The target was a cytoplasmic protein from Cytobacillus oceanisediminis.

Target sequence: MSSGGNAYVHQTKVRGTIDIGSGFKGEKADIKGMITTGGNLEAETLSLQGGFEVGGVLNAGTMDIGLRFSVNKAEEIVGGKIIIKKNPSIPFFSFGKGGRLEAKIIEGDDIYLENTKADAVRGHHVKIGPGCEIGIVEYSGTYEYKSESVVKANKKI

Starting minibinder sequence: MLPLRASREAGGKIYSVDVEVDLDKPSKRRPPIKDEDGNIVAYVTIEVDKEKNTLNIDVEPVKKN

Structure prediction before any mutation:
């Protein structure tokens, strides 16, 4: 089984700072550090402590992300269970200027976000933690948010 | 096939090495990341295990001494 520009592996483990000039598809990915991809980053299970810049869609069945670096980016984030939190071991470096995520759309089943700027967040259960700036939250089950975040609109769907 | 760049910060600067990884062949490589003077600041362990279909990438800084 050969792969071209978008490789598929069952388990990927990364420690350090890497840039993949293409998309990347795996089943389980465990990343401690910084990953940049030129295309979509896809997995069934993603554990990431550090940062990322994805040149398209970040798509995982489950994802657990701790934001450490200044600005993290994807155009869309799609998943089932999405947990994106500020990395607690470096709170002062993320204060005011860093440790945040920018995306256009975040869509999933169960979503928890911190330090995230997004145009839209869509999910069944959506919980917005501190440091977020979100245009609209659309939810089919429950919605909660912290007063330290700005959510311009919300709509039960 | 997989165009990989691995990087390491040293002395306020970022140094890197470019590697193409063939995920269809087992391999274990450990290219160095060098500064502008040719000193090694890190090694990058890149291991492809085809039987388990795994990829391991580990940027190991060189210890100061």
């Amino acid at each position: 089984m050969s792969s071209g520009g978008n490789a598929y592996v069952h388990q990927t483990k990364v420690r350090g700072t890497i840039d993949i000039g293409s998309g990347f598809k795996g089943e389980k990915a465990d990343i401690k550090g910084m990953i940049t991809t030129g295309g979509n980053l896809e997995a069934e299970t993603l554990s990431l402590q550090g940062g990322f810049e994805v040149g398209g869609v970040l798509n995982a069945g489950t994802m657990d992300i701790g934001l450490r670096f200044s600005v993290n980016k994807a155009e869309e984030i799609v998943g089932g269970k999405i947990i994106i939190k500020k990395n607690p071991s470096i709170p002062f470096f993320s204060f005011g200027k860093g440790g945040r995520l920018e995306a256009k759309i975040i869509e999933g089943d169960d979503i928890y976000l911190e330090n995230t700027k997004a145009d839209a967040v869509r999910g069944h259960h959506v919980k917005i933690g501190p440091g977020c700036e979100i245009g609209i939250v659309e939810y089919s089950g429950t919605y909660e948010y912290k007063s330290e975040s700005v959510v311009k609109a919300n709509k039960k769907i | 096939m997989l165009p990989l760049r691995a990087s390491r910060e040293a002395g306020g600067k970022i140094y890197s090495v470019d590697v193409e990884v063939d995920l269809d062949k087992p391999s274990k490589r450990r290219p160095p990341i060098k500064d502008e003077d040719g000193n090694i600041v890190a090694y990058v362990t890149i291991e492809v295990d085809k039987e388990k279909n795994t990829l391991n990438i580990d940027v190991e800084p060189v210890k100061k001494n």

All structures and effects on binding described here were computed with a predictive model, not measured.

The first candidate changed the binder's Pro3 to Lys, Ala6 to Ser and Asp58 to Thr. Per the model, binding moved sharply downward from the starting design, which remained the current lead. Pro3 had rested against the target's Gly21 and Ser22, with a backbone hydrogen bond to Gly21, whereas Lys only grazed that region. Ser6 gained a hydrogen bond to the target's Thr17 backbone, and Thr58 still just brushed its Arg15. Binder Leu4, Ser7 and Leu55 each lost packing, suggesting that the binder's first strand had shifted.

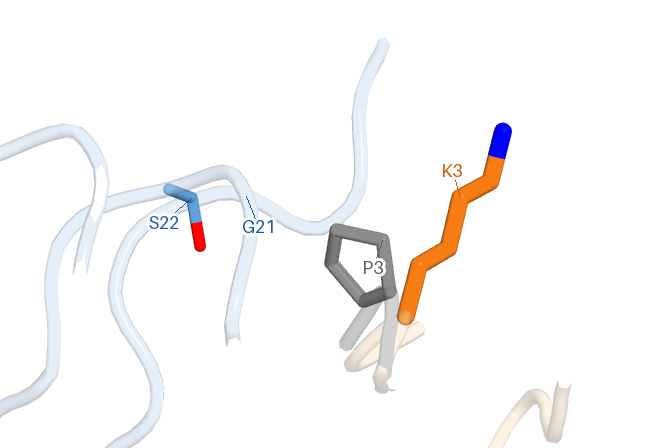
Pro3 to Lys near target Gly21 and Ser22, with the old side chain gray, the new one orange and target residues blue. Dashes in these pictures mark polar contacts in a single prediction; the text goes by what most predictions agree on, which may be fewer bonds.

For the candidate with Leu2 to Val, Leu55 to Glu and Asp58 to Glu, predicted affinity fell steeply, and the model could not place the binder reliably. Both leucines had touched the target's Phe24, Leu2 from the first strand and Leu55 from the sixth. Shortening one and charging the other plausibly spoiled a shared hydrophobic patch.

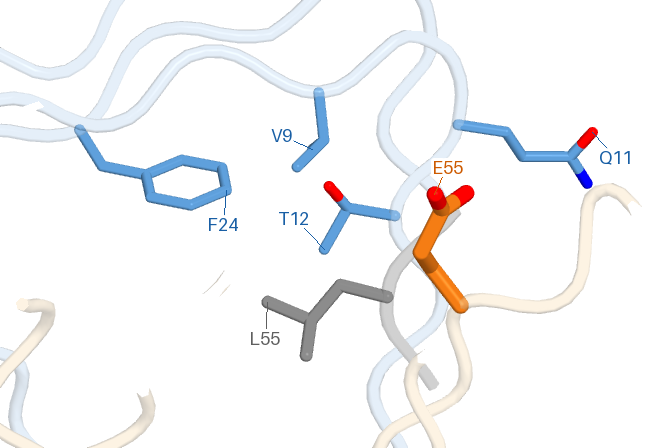
Leu55 to Glu, overlaid on the lead's pose, with target Val9, Gln11, Thr12 and Phe24.

Next came Leu55 to Met with Val59 to Leu, and the computed call was much worse. Met55 kept the backbone hydrogen bonds to the target's Gln11 and Lys13 and still reached Phe24, trading Thr12 for Val9. Leu59 reproduced valine's contacts. However, binder Leu2 lost the target's Phe24, and Pro3 its packing against Gly21 and Ser22. Even conservative swaps in the sixth strand apparently could unsettle the first.

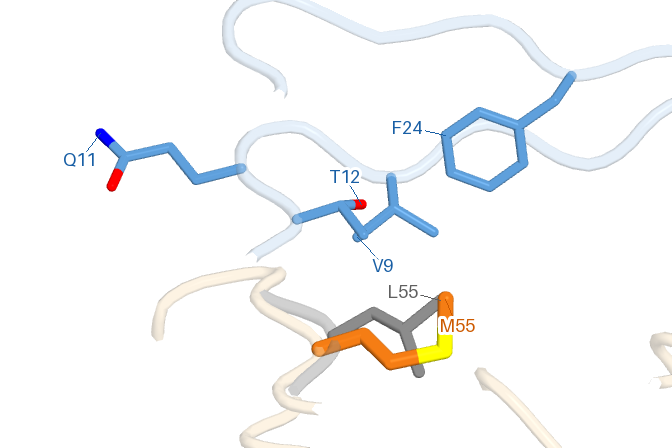
Leu55 to Met with target Val9, Gln11, Thr12 and Phe24.

The bottom line on Asp24 to Thr plus Val59 to Asn was poorer predicted binding. Asp24, in a binder loop, had skimmed the target's Ser2 and Ser3, while Thr made no lasting contact. Asn59 kept the backbone bond to the target's Arg15 but exchanged packing against Gly16 for a hydrogen bond to the Thr17 backbone, and binder Glu60 now leaned on Arg15. The new polar contact may not have repaid the cost of taking asparagine out of water.

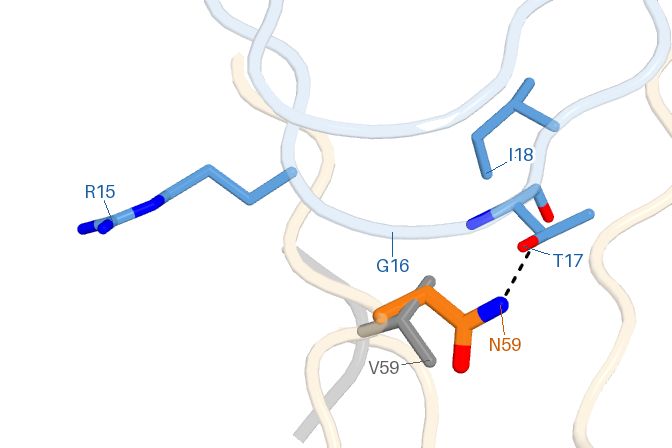
Val59 to Asn with target Arg15, Gly16, Thr17 and Ile18.

With Leu4 to Arg and Ile57 to Trp, the binder was predicted to hold the target far less firmly, and its position became uncertain. Leu4 had lain against the target's Ile18, and Ile57 against both Val14 and Ile18. A charge and a bulky ring were probably poor fits for this aliphatic cluster.

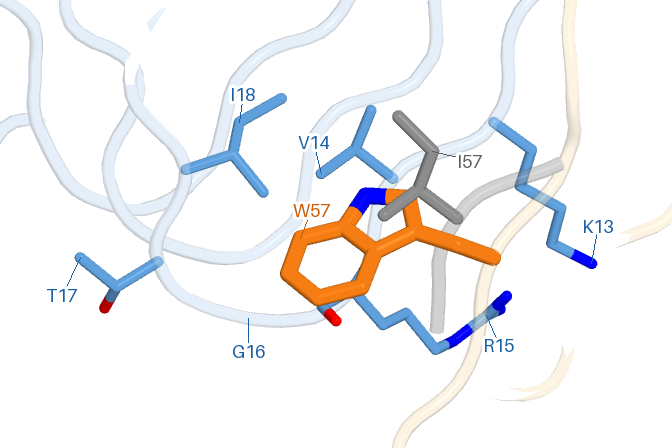
Ile57 to Trp, overlaid on the lead's pose, with target Lys13 through Ile18.

After Ala6 to Asp, Lys52 to Leu and Asp58 to Ala, modelled binding dropped far below the current lead's, with no dependable placement. Ala6 had only grazed the target's Thr17 and Ile18, Asp58 had brushed its Arg15, and Lys52 had no regular partner. Such light contacts did not explain the loss.

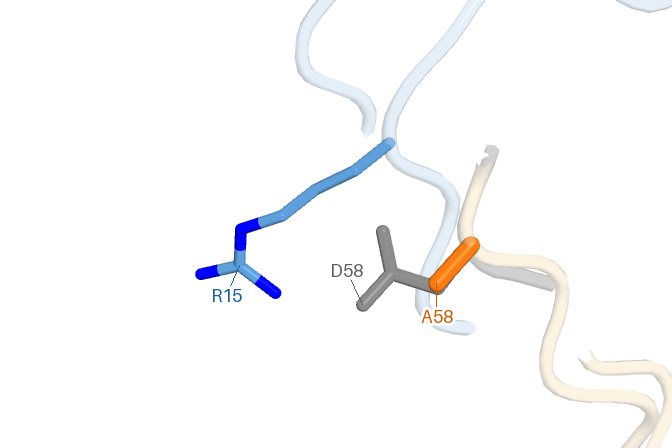
Asp58 to Ala, overlaid on the lead's pose, with target Arg15.

For the variant combining Asp24 to Leu, Leu55 to Ser and Asp58 to Glu, expected affinity fell heavily, and no trustworthy complex emerged. The aspartates had been peripheral, but Leu55 had covered the target's Thr12 and Phe24. Small, polar serine could hardly fill that space, making it the likeliest cause.

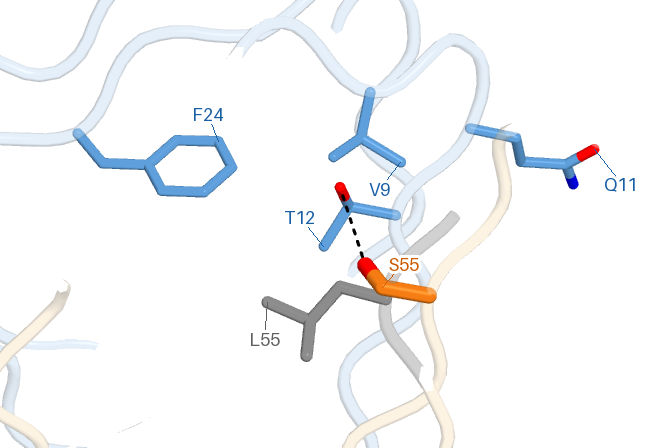
Leu55 to Ser with target Val9, Gln11, Thr12 and Phe24.

Ser7 to Gly with Lys50 to Leu drew a computed call of far worse, with the binder's position unresolved. Ser7 had both touched the target's Thr17 and paired with its backbone, whereas Lys50 lay in a loop without lasting target contact. Glycine can make the same backbone bond, but its flexibility may have frayed the strand.

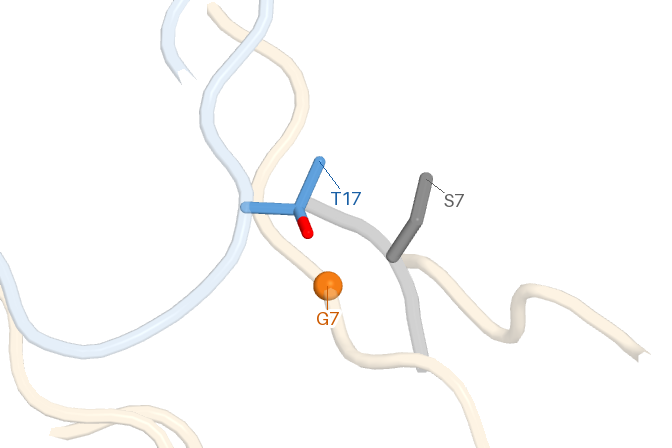
Ser7 to Gly with target Thr17.

The bottom line on Leu4 to Ile with Arg8 to His was improved predicted binding, and this candidate became the current lead. The contacts did not explain why. Ile4 touched the target's Ile18 more lightly than leucine had and skimmed Asp19, while neither residue at binder position 8 engaged the target consistently. Isoleucine branches close to the backbone and favors strands, so it may have steadied this one, but neither mutation was tested alone.

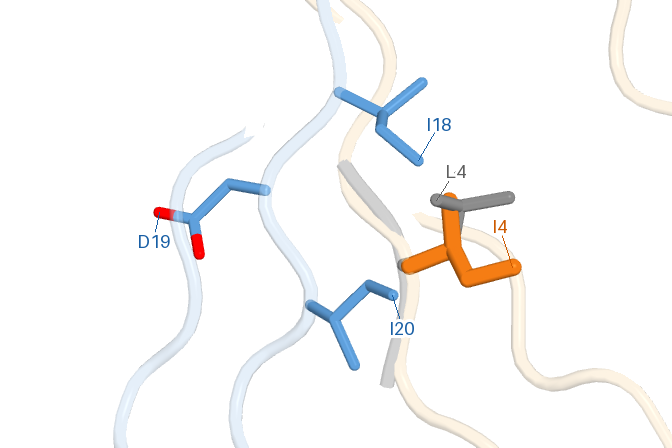
Leu4 to Ile with target Ile18, Asp19 and Ile20.

With Ala6 to Ile and Val59 to Leu, the binder was predicted to grip much less firmly than the current lead and could not be placed with confidence. Ala6 had sat near the target's Thr17 and Ile18, and Val59 against its Gly16. Both mutations added bulk along that stretch, where room may have been limited.

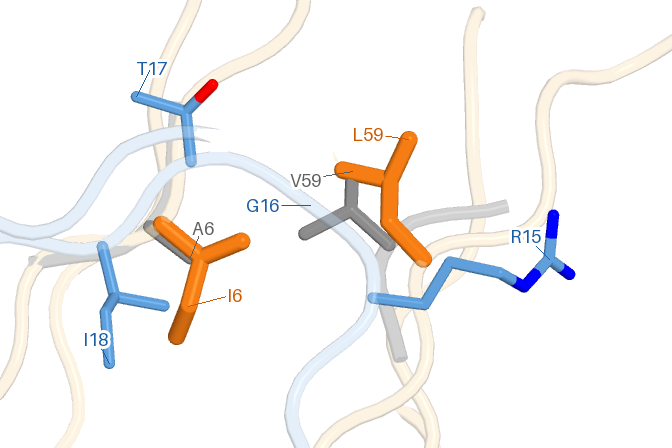
Val59 to Leu and Ala6 to Ile with target Arg15, Gly16, Thr17 and Ile18.

Per the model, Ile4 to His, Thr54 to Leu and Val59 to Trp sent binding steeply downward, leaving no reliable arrangement. Histidine put a polar ring beside the target's Ile18, leucine replaced a strand-favoring threonine that had met its Gln11, and tryptophan brought a large ring to Gly16. Any of these could have disturbed the fit.

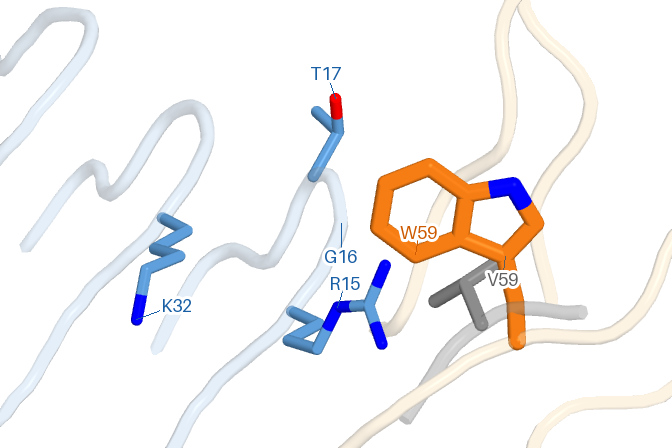
Val59 to Trp, overlaid on the lead's pose, with target Arg15, Gly16, Thr17 and Lys32.

For Arg5 to Tyr, Asn53 to Asp and Val59 to Ile together, predicted affinity fell a long way. Backbone pairing survived at all three positions, and Tyr5 and Ile59 added packing against the target's Asp19 and Thr17, respectively. However, Asp53 lost asparagine's contact with the target's Val9, and Leu55 lost Thr12. Removing a positive charge near Asp19 and placing a negative one near nonpolar Val9 may have outweighed the additions.

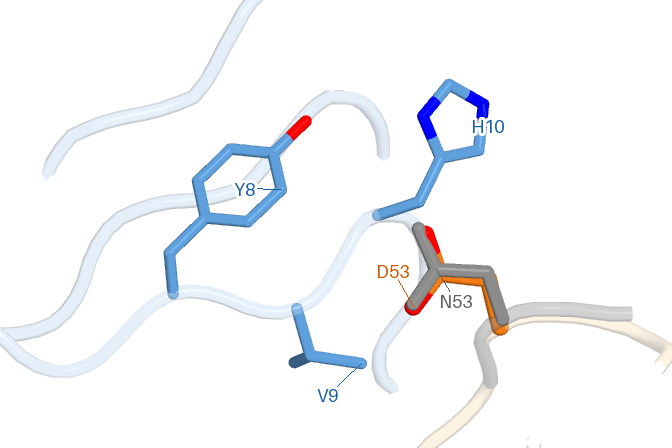
Asn53 to Asp with target Tyr8, Val9 and His10.

On Leu2 to Pro with Ala6 to Leu, the computed call was far worse, and the complex was poorly defined. Leu2 had reached the target's Ile20 and Phe24. Proline offers less reach and no backbone NH, so it probably suited this strand position badly, while Leu6 may have crowded the space by the target's Thr17 and Ile18.

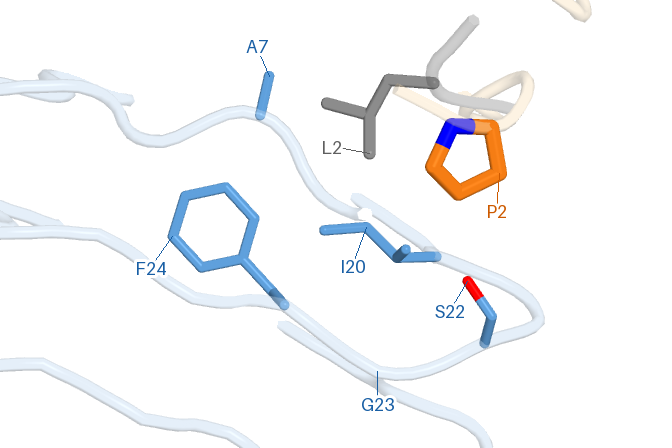
Leu2 to Pro with target Ala7, Ile20, Ser22, Gly23 and Phe24.

The bottom line on Pro3 to Ile plus Leu23 to Tyr was much poorer predicted binding. Like lysine earlier, Ile3 lost the backbone bond and close fit to the target's Gly21, suggesting that proline's rigid ring held the chain in position. In the binder's loop, Tyr23 kept leucine's contact with the target's Val9 but lost Ala7.

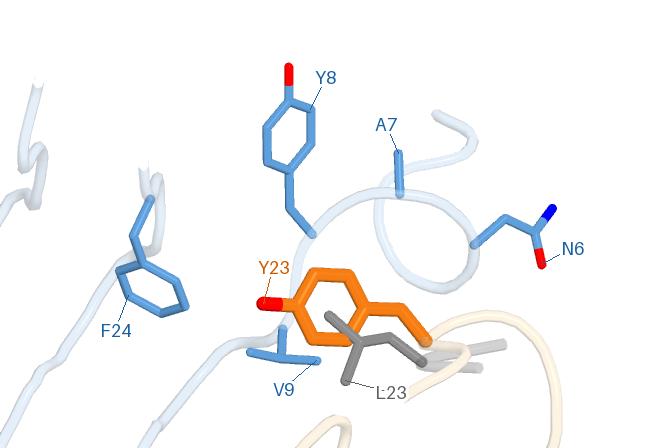
Leu23 to Tyr with target Asn6, Ala7, Tyr8, Val9 and Phe24.

With Met1 to Asp and Val59 to Ile, the binder held the target less firmly in the prediction. Asp1 faintly touched the target's own Met1, where the binder's methionine had made no stable contact. Ile59 retained the target's Arg15 and Gly16 and added Thr17. These contacts gave no clear reason for the decline, though every candidate replacing Val59 had fared worse.

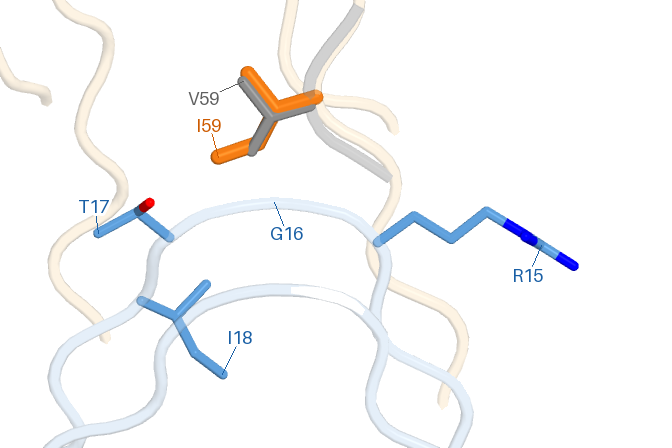
Val59 to Ile with target Arg15, Gly16, Thr17 and Ile18.

After Arg5 to Met and Leu23 to Gln, modelled binding moved downward. Met5 kept the backbone bond to the target's Asp19 and lay against that residue, but lacked arginine's complementary charge. Gln23 kept the target's Val9 but lost Ala7. Binder Leu2 traded Ile20 for Ala7, and Asn53 lost both Val9 and its backbone bond to His10, suggesting that this end of the interface had loosened.

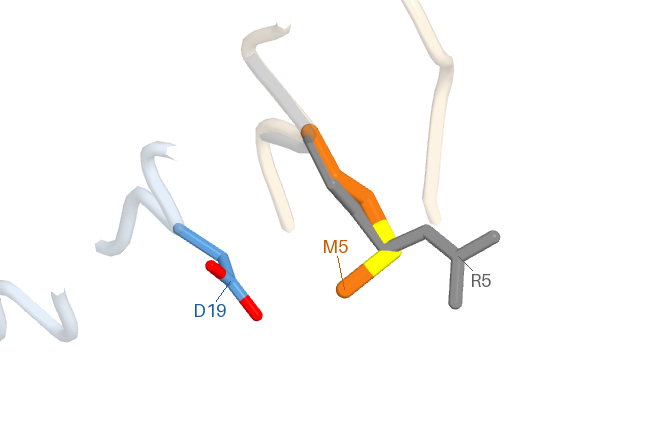
Arg5 to Met with target Asp19.

For the candidate with Met1 to Ser, Lys50 to Ala and Asn56 to Glu, predicted affinity rose, making it the current lead. Binder positions 1 and 50 had no persistent target contact before or after. Asn56 had only grazed the target's Lys13, whereas the longer, negatively charged Glu settled against it. Leu2 gained the target's Ala7, although Pro3 and Leu55 lost packing against Gly21 and Thr12. Attraction to Lys13 was a plausible explanation, but that mutation was not isolated.

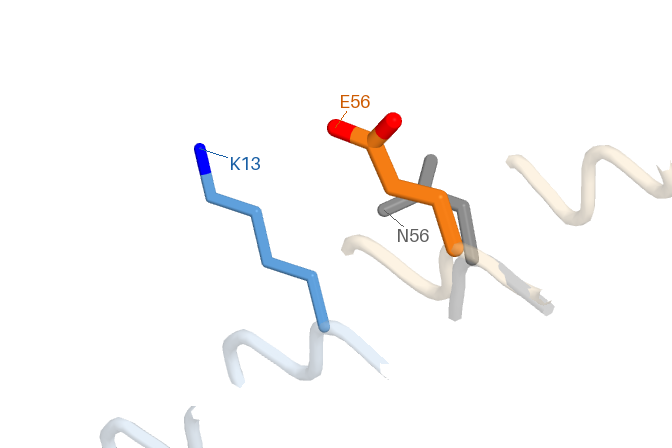
Asn56 to Glu with target Lys13.

Thr45 to Val with Lys63 to Pro received a computed call of no real difference, and the current lead stayed. Neither position, in the binder's fifth strand and its tail respectively, held a target contact before or after, which fitted the flat result.

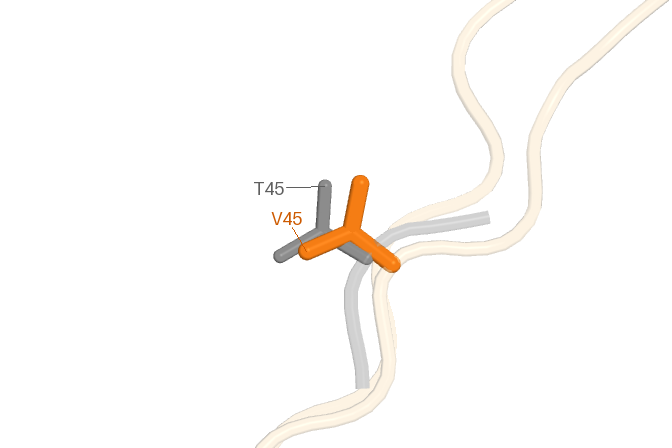
Thr45 to Val, with no target residue close enough to be drawn.

The bottom line on Leu23 to Ala with Lys52 to Ala was essentially unaffected predicted binding, so neither mutation was kept. Ala23 only skimmed the target's Val9, where leucine had fitted closely, and Ala52 brushed its His10 as lysine had. Pro3 and Leu55 regained their packing against the target's Gly21 and Thr12, and Asn53 added a hydrogen bond to the His10 backbone, perhaps compensating.

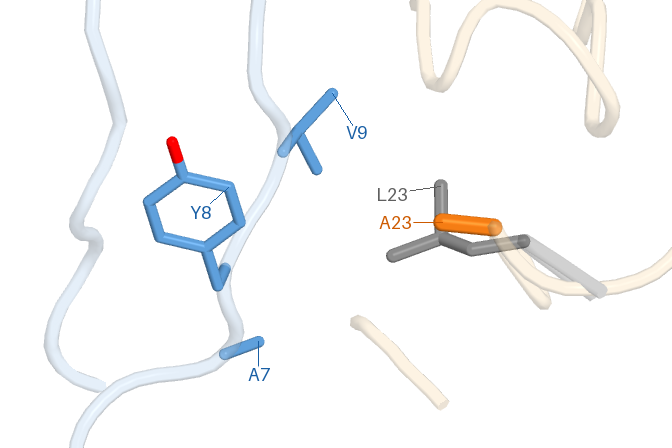
Leu23 to Ala with target Ala7, Tyr8 and Val9.

The best design overall carried Met1 to Ser, Leu4 to Ile, Arg8 to His, Lys50 to Ala and Asn56 to Glu. It was predicted to bind far better than the starting design, through a confidently modelled interface.

Final sequence: SLPIRASHEAGGKIYSVDVEVDLDKPSKRRPPIKDEDGNIVAYVTIEVDAEKNTLEIDVEPVKKN

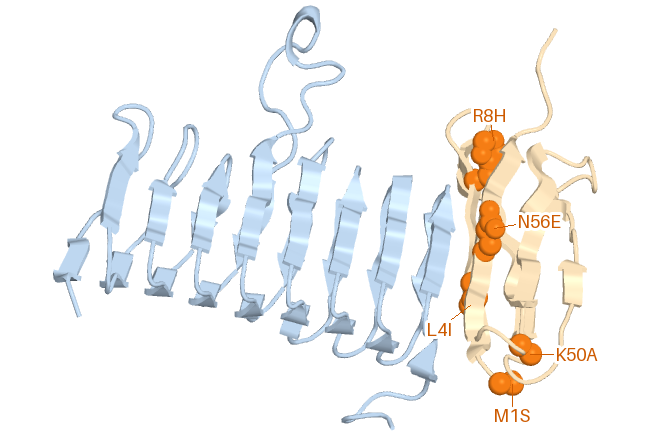
The final complex, with the target pale blue, the binder pale orange and side chains that differ from the start as orange spheres.

For this target, the predictions favored a binder that paired backbones along two strands. Binder Arg5 and Ser7 bonded to the target's Asp19 and Thr17, while Asn53, Leu55, Ile57 and Val59 followed its His10, Gln11, Lys13 and Arg15. Modest aliphatic side chains suited the nonpolar surface: Leu2 against the target's Ala7 and Phe24, Ile4 against Ile18, Leu55 against Val9, Ile57 against Val14 and Ile18, and Val59 against Gly16. Complementary charges also appeared useful, with Glu56 beside the target's Lys13 and Arg5 near its Asp19. The binder's Leu23 touched the interface but seemed dispensable.

Since mutations always came in groups, the cautions are inferences. The predictions favored keeping the binder's Pro3, Ala6, Asp58 and Val59, and avoiding charged, polar or bulky replacements in the hydrophobic patches, glycine at position 7 and proline at position 2. Extra contacts alone were no guarantee of better predicted binding.